Designing a nanobody against thymocyte nuclear protein 1

The target is thymocyte nuclear protein 1, possibly a single domain of it. The site spans helices and neighbouring loops and is rich in arginine, with aromatic, polar and acidic side chains among them.

Target sequence: MRVVCVCFQEMKFSIDDLAAAPNQTSCWDGVRNYQARNMMRDKMKAGDLGFFYHSSCPEPGIVGIVKVTKESYPDHSSWNKSSGHFDPRSVPESPIWFMVDVQLVRRLSRLISLHELKGYSDELQGLRLIARGSRLSIQPVAPDHWHRILALE

Starting nanobody: QVQLQESGGGLEQAGDSLRLSCAASGLTFEDYVDGWFRQAPGKEREFVAYILSSDGETYYTNSVKGRFTISRDNAKNTVYLQMNSLKPEDTAVYYCARDPDGGTGTDESDYDYWGQGTQVTVSS

Co-folded model of the target and the binder:
Amino acid sequence: MRVVCVCFQEMKFSIDDLAAAPNQTSCWDGVRNYQARNMMRDKMKAGDLGFFYHSSCPEPGIVGIVKVTKESYPDHSSWNKSSGHFDPRSVPESPIWFMVDVQLVRRLSRLISLHELKGYSDELQGLRLIARGSRLSIQPVAPDHWHRILALE
Amino acid sequence: QVQLQESGGGLEQAGDSLRLSCAASGLTFEDYVDGWFRQAPGKEREFVAYILSSDGETYYTNSVKGRFTISRDNAKNTVYLQMNSLKPEDTAVYYCARDPDGGTGTDESDYDYWGQGTQVTVSS
């Protein structure tokens, strides 16, 4: 079972938005970053767990746990010129961009902030989430890091 | 910290070939993008080609497609631009760049690291 951290800009898609979706499930369309595309297309599997992380907000941090419910499939919004995610390089015969579906497993009992996580840098060594300058939408989380972070709850 | 250094530029005649190299030093996580950009005199810098570190996928601007080939030697941490069938309009300073976060490939604002540039001049 793979564990990941899934980073969303809170203003664009919050944990409340996911919780309000049908069956608390949403497709994760609009990813236009090759690192995240490769994670979704090549590595994420149905049943994989992840942290739901709010970014670009006053207190960034982990707020919940999600599960991958549908493995990668082409992101059709890349072909729609009126979508906010159109990319003329991507065509249905040779799609560039992919998406997965995620479902809310549960909210955390409290926010585990990025500030707090950086205070555990020795225990979380190698976790890209707390590395300087990281802009990743998806990243792997080592099993040791996963359990350590959950222990902060 | 990544440092990039281009080499291999020079003066060529139309129809000739030239190979540019971009040596990288420093550490990058997986799934970065390496790109070539160029700036002709009096013009804005424009995208030329990119290559993904993950599986070697490539993309080219239309004006060089079929003539230029981007490639990468992982052991040497070096990216190349093979430029065949050169035209006078290929005259420019060529820059290599790296996006350590695996961005879109074509948007120069995604690239955090840049070389100093190498001049390519093509005479008719």

Residues are numbered sequentially along each chain, not by an antibody scheme. Every structure and outcome here reflects a computed view of the interface, and none comes from a laboratory measurement. Each step makes substitutions in the nanobody and is compared with the reference, the best design up to that point.

1. What is the expected affinity change with aspartate in place of Tyr59? A decrease. This CDR2 tyrosine lies against the target's Arg89. Aspartate offers a complementary charge but gives up the ring, which is probably the more useful partner. The variant has no reliably modelled pose.

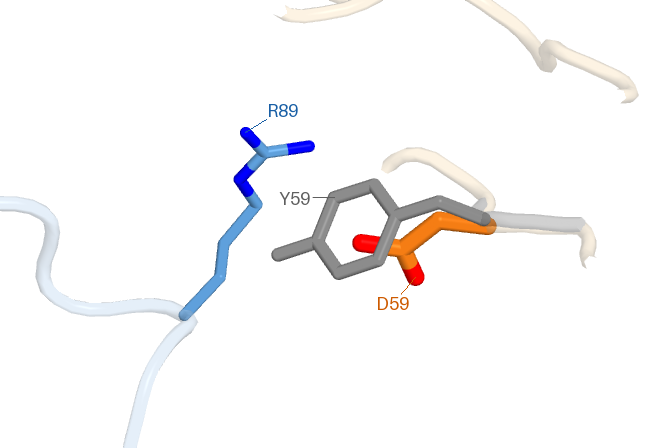
Aspartate in place of Tyr59 near the target's Arg89, with the old side chain gray, the new one orange and target residues blue. Dashes in these pictures mark polar contacts in a single prediction; the text counts only contacts that most of the models share.

2. With tyrosine in place of Pro100, is binding predicted to drop? No, it stays about level. The CDR3 proline only grazes the target's Arg128, so there may be little to lose. The tyrosine's placement is uncertain, and the reference stands.

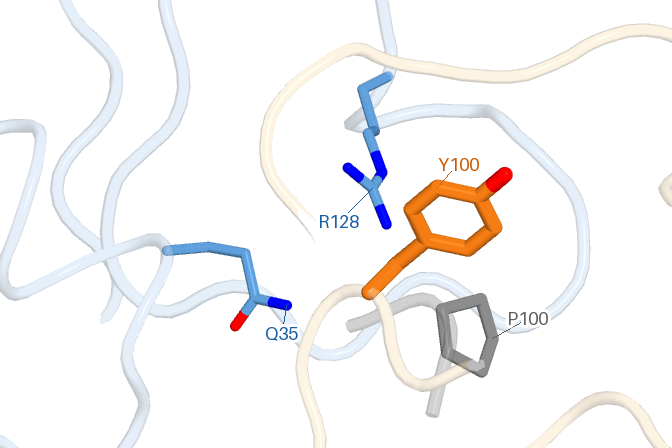
Tyrosine in place of Pro100, with the target's Gln35 and Arg128.

3. Is glutamate in place of Asp55 likely to harm binding? No, it is predicted to be neutral. In CDR2, Asp55 forms a salt bridge with the target's Arg41. The longer glutamate also reaches Arg37 but approaches the like-charged Asp42. The nanobody's Glu57 loses its bridge to Arg41, while its Asp110 gains a backbone hydrogen bond with the target's Arg135. These shifts seem to cancel, and Asp55 stays.

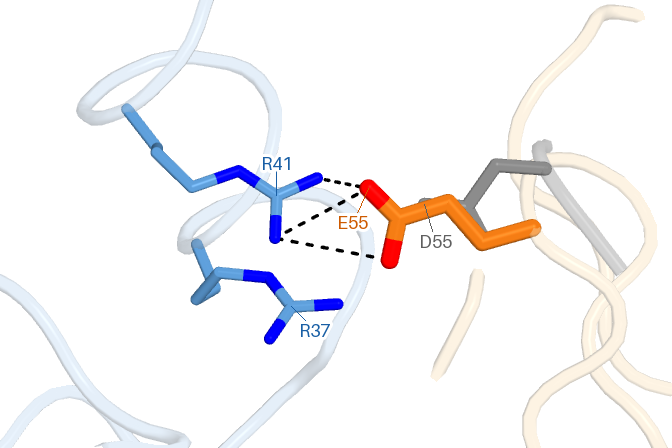
Glutamate in place of Asp55, with the target's Arg37 and Arg41.

4. How does isoleucine in place of Gly105 affect affinity? Predicted affinity decreases. This CDR3 glycine only brushes the target's Tyr34, and the variant's pose is uncertain. A branched side chain may crowd the loop or restrict its backbone.

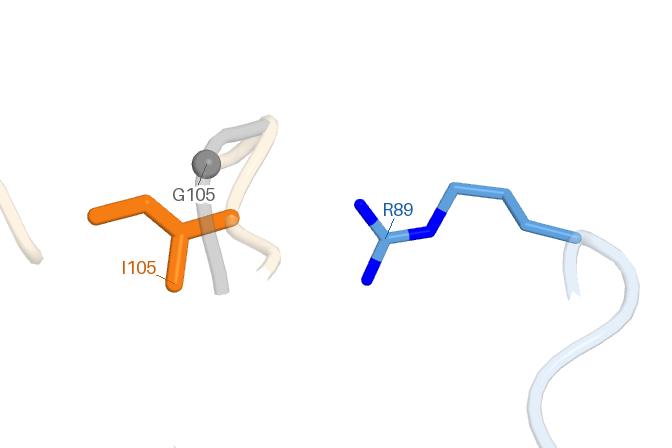
Isoleucine in place of Gly105, laid onto the earlier design's pose, with the target's Arg89.

5. Does tryptophan in place of both Thr104 and Asp112 hold the target more firmly? No, less firmly, by prediction. In the reference CDR3, Thr104 makes a backbone hydrogen bond with the target's Arg89, and Asp112 pairs with its Arg135. No dependable pose emerges, and this step cannot separate added bulk from lost charge.

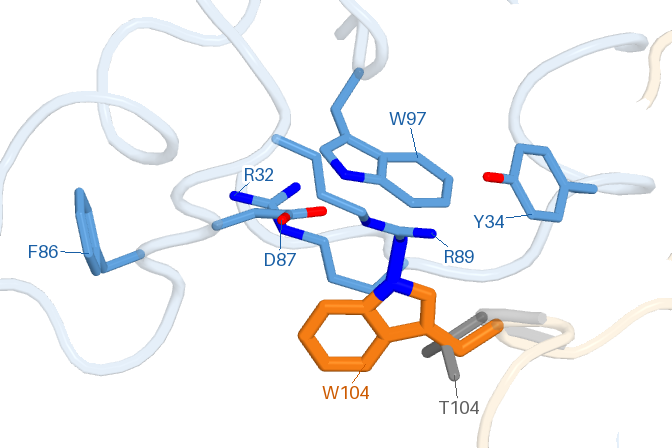
Tryptophan in place of Thr104, with target residues including Tyr34, Arg89 and Trp97.

6. Are glutamates in place of Asp31 and Asp101 cause for worry? Yes, binding is predicted to worsen. Asp31 in CDR1 touches the target's Gln35 and hydrogen-bonds to Asn38. Asp101 in CDR3 rests against the target's Leu136 and forms a salt bridge with Arg135. Charge is preserved, so extra length may matter at either position, though the variant's pose is unresolved.

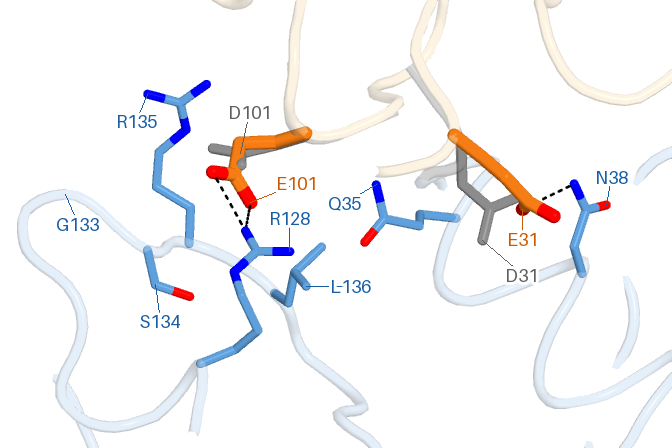
Glutamates in place of Asp31 and Asp101, with target residues including Gln35, Asn38, Arg135 and Leu136.

7. What affinity change is expected with tyrosine in place of Leu52? A decrease. This CDR2 leucine sits against the target's Tyr34. A longer, rigid ring may not fit the same space, but there is no trustworthy pose to check.

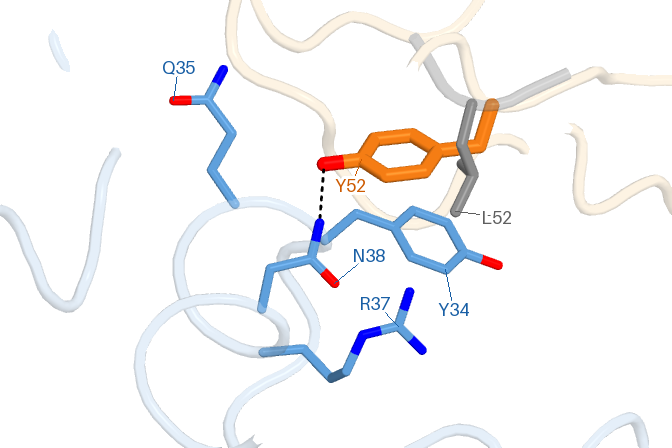
Tyrosine in place of Leu52, with the target's Tyr34, Gln35, Arg37 and Asn38.

8. With serine in place of Thr104 and tyrosine in place of Thr106, is binding predicted to drop? No, it holds about level. Position 104 trades its backbone hydrogen bond with the target's Arg89 for glancing contacts. Tyr106 leans on that arginine, which Thr106 only skimmed, and the nanobody's Asp110 gains a backbone hydrogen bond with the target's Arg135. The pair is not kept.

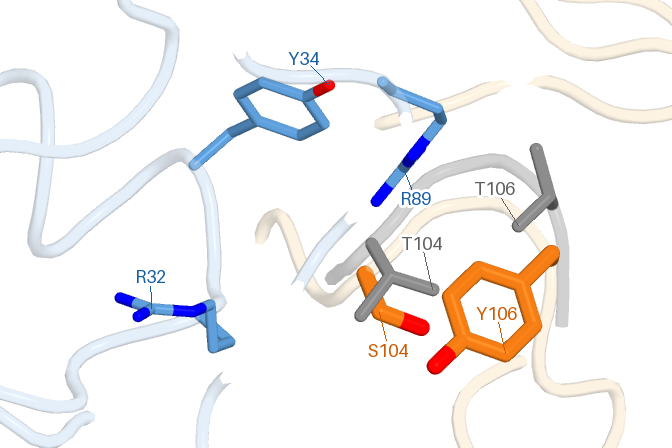
Serine in place of Thr104 and tyrosine in place of Thr106, with the target's Arg32, Tyr34 and Arg89.

9. Is arginine in place of Tyr59 likely to be harmful? Yes, predicted binding weakens, and the pose is unclear. Repulsion from the target's Arg89 is possible, but since aspartate also fares worse, losing the ring against that arginine is the simpler explanation.

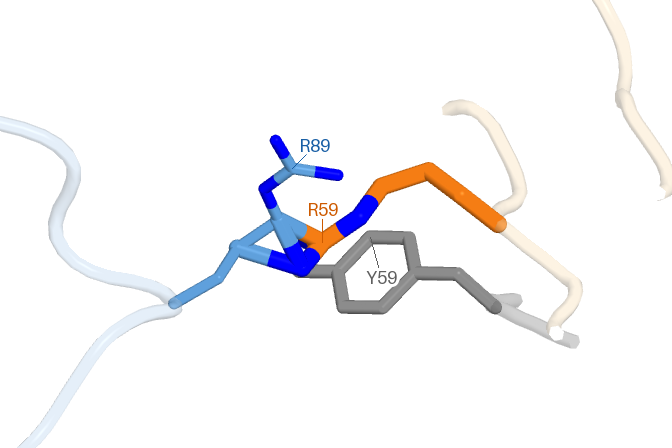
Arginine in place of Tyr59, with the target's Arg89.

10. How does tryptophan in place of Thr104, on its own, affect affinity? Computed affinity decreases. The variant has no settled pose, and the large ring probably lacks room where threonine bonds with the target's Arg89. This substitution could account for the loss in step 5, leaving Asp112's importance open.

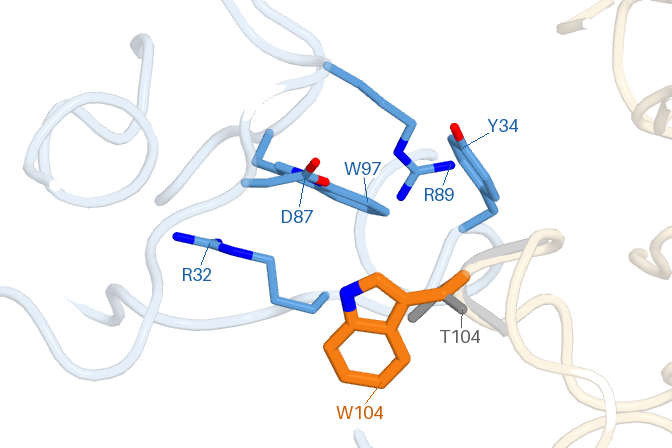
Tryptophan in place of Thr104, laid onto the earlier design's pose, with target residues including Tyr34, Arg89 and Trp97.

11. Does serine in place of Thr104, alone, hold the target more firmly? Yes, by prediction, and this becomes the reference. The backbone hydrogen bond with the target's Arg89 is unchanged, so contacts do not explain the gain. Shedding a methyl group may ease a tight spot, and Tyr106 apparently offsets that benefit in step 8.

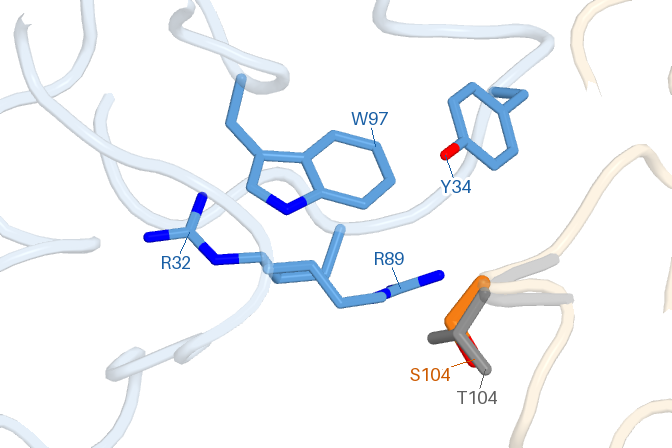
Serine in place of Thr104, with the target's Arg32, Tyr34, Arg89 and Trp97.

12. Are alanine in place of Gly103 and glutamate in place of Asp110 cause for worry? Yes, binding is predicted to worsen sharply. In CDR3, Gly103 hydrogen-bonds backbone to backbone with the target's Tyr34, while Asp110 only grazes Arg135. The glycine is the likelier culprit, but the substitutions come together and yield no reliable pose.

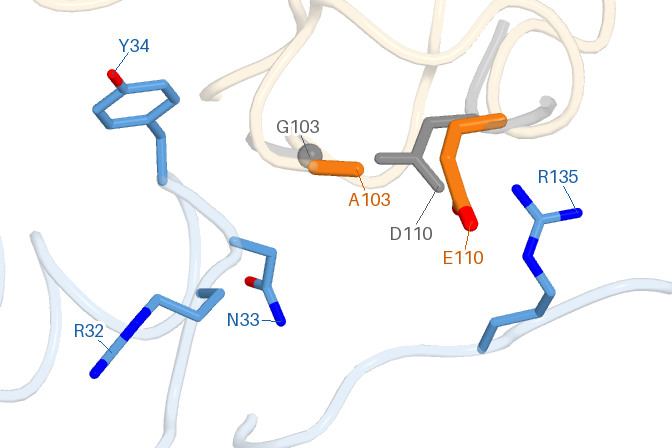
Alanine in place of Gly103 and glutamate in place of Asp110, with the target's Arg32, Asn33, Tyr34 and Arg135.

13. What affinity change is expected with serine in place of Gly103? A decrease, with an uncertain pose. Even a small side chain seems unwelcome where the backbone meets the target's Tyr34, perhaps because the loop needs a bend that glycine makes most easily.

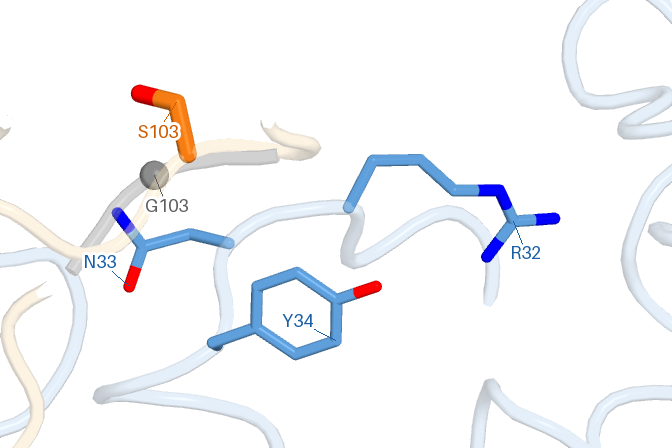
Serine in place of Gly103, with the target's Arg32, Asn33 and Tyr34.

14. With isoleucine in place of Val33, is binding predicted to drop? No, it rises greatly. The CDR1 valine scarcely reaches the target's Tyr34, whereas isoleucine settles against it. One extra carbon probably fills a hydrophobic gap beside the ring. This design becomes the reference.

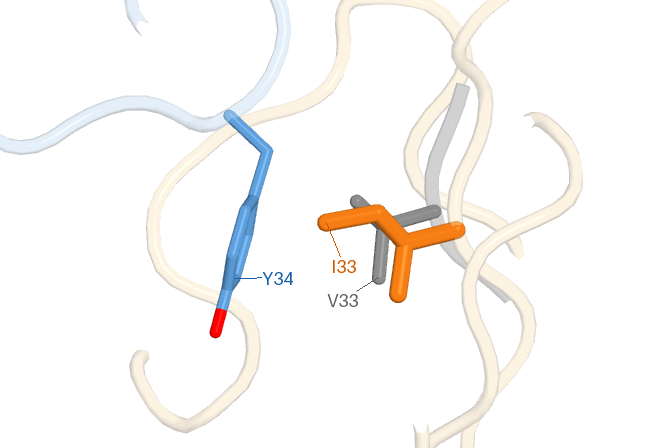
Isoleucine in place of Val33, with the target's Tyr34.

15. Is proline in place of Asp107 likely to be harmful? No, it is predicted to help, and is carried forward. Neither residue keeps steady contact with the target, so the cause is unclear. Proline may stiffen CDR3 in a shape suited to binding.

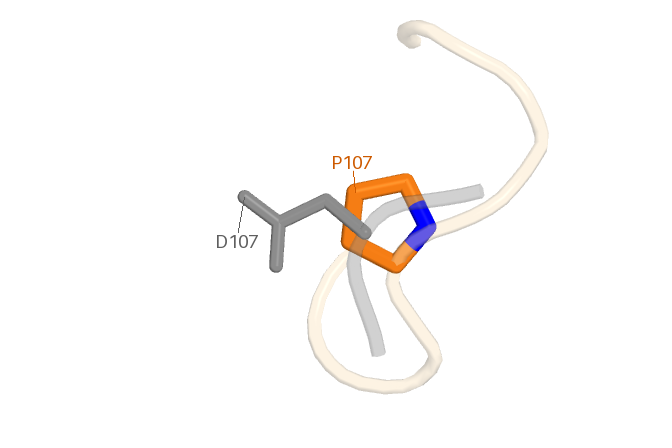
Proline in place of Asp107, with no target residue close enough to be drawn.

16. How does isoleucine in place of Gly103 affect affinity? Predicted affinity falls steeply. Isoleucine keeps the backbone bond with the target's Tyr34 and adds contact with Asn33, but the nanobody's Thr106 loses its packing against the target's Arg89. Together with the alanine and serine variants, this suggests that a side chain here strains the loop.

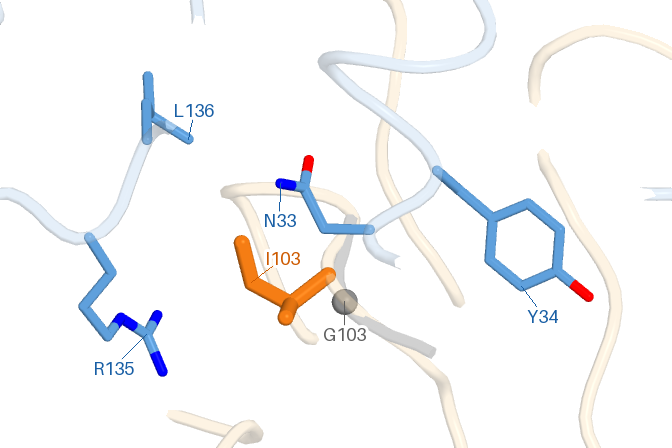
Isoleucine in place of Gly103, with the target's Asn33, Tyr34, Arg135 and Leu136.

17. Do tyrosines in place of Glu30 and Ser54 hold the target more firmly? Yes, by prediction, and both enter the reference. In CDR1, Tyr30 rests on the target's Arg128, where glutamate had no lasting contact. In CDR2, Ser54's hydrogen bond to the target's Asn38 gives way to a ring covering Asn38, Asp42 and Lys43 and hydrogen-bonding to Asp42. The nanobody's Ser104 also adds a hydrogen bond to the target's Arg89. Either tyrosine, or both, could supply the gain.

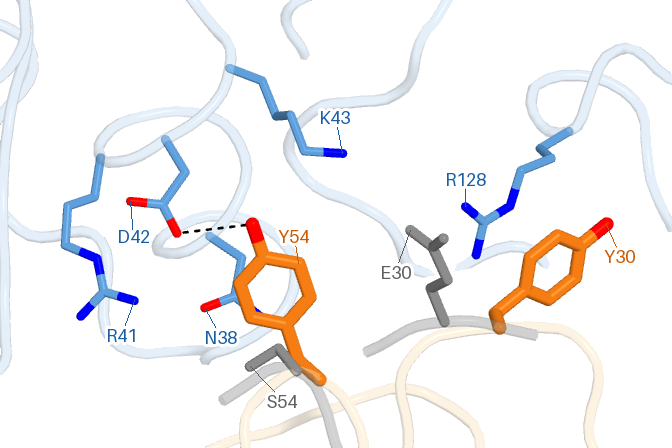
Tyrosines in place of Glu30 and Ser54, with the target's Asn38, Arg41, Asp42, Lys43 and Arg128.

18. Are serine in place of Tyr54 and threonine in place of Ser104 cause for worry? Yes, predicted binding worsens greatly, so the reference stands. Ser54 regains the hydrogen bond to the target's Asn38 but gives up the ring's broader contacts. Thr104 keeps both bonds to the target's Arg89, though step 11 favors serine there. Both reversions may contribute.

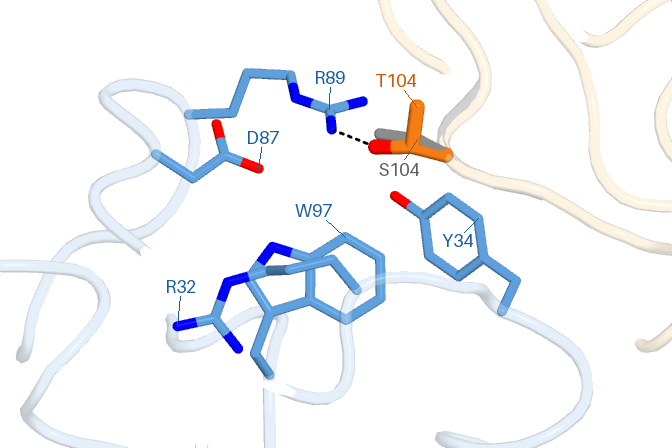
Threonine in place of Ser104, with target residues including Tyr34, Arg89 and Trp97.

The best design is that of step 17, carrying Tyr30, Ile33, Tyr54, Ser104 and Pro107. It is predicted to bind far better than the starting nanobody, with a confidently modelled interface.

Final nanobody: QVQLQESGGGLEQAGDSLRLSCAASGLTFYDYIDGWFRQAPGKEREFVAYILSYDGETYYTNSVKGRFTISRDNAKNTVYLQMNSLKPEDTAVYYCARDPDGGSGTPESDYDYWGQGTQVTVSS

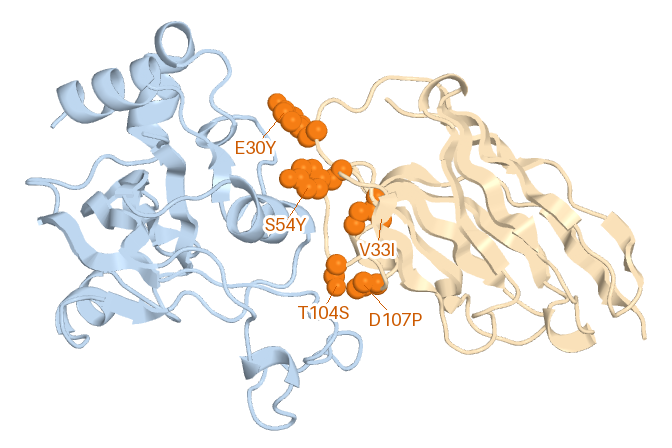
The final complex, with the target pale blue, the nanobody pale orange and side chains that differ from the start as orange spheres.

What does this target want from a binder? The predictions favor a close fit around its Tyr34, supplied by the nanobody's hydrophobic Ile33 and Leu52, the ring and hydroxyl of Tyr50, and the backbones of Gly102 and Gly103. The target's Arg89 suits an aromatic ring at nanobody position 59 and a small hydroxyl side chain at 104. Tyrosines at 30 and 54 are favored as a pair, as is proline at 107, away from the contacts.

Acidic nanobody residues complete the modelled interface: Asp55 and Glu57 face the target's Arg41, Glu57 also reaches its Arg37, Asp101 and Asp112 meet its Arg135, and Asp31 bonds to its Asn38. In the nanobody, the predictions argue against a side chain at 103, bulk at 104 or 105, tyrosine at 52, either charge at 59, and lengthening Asp31 and Asp101 together.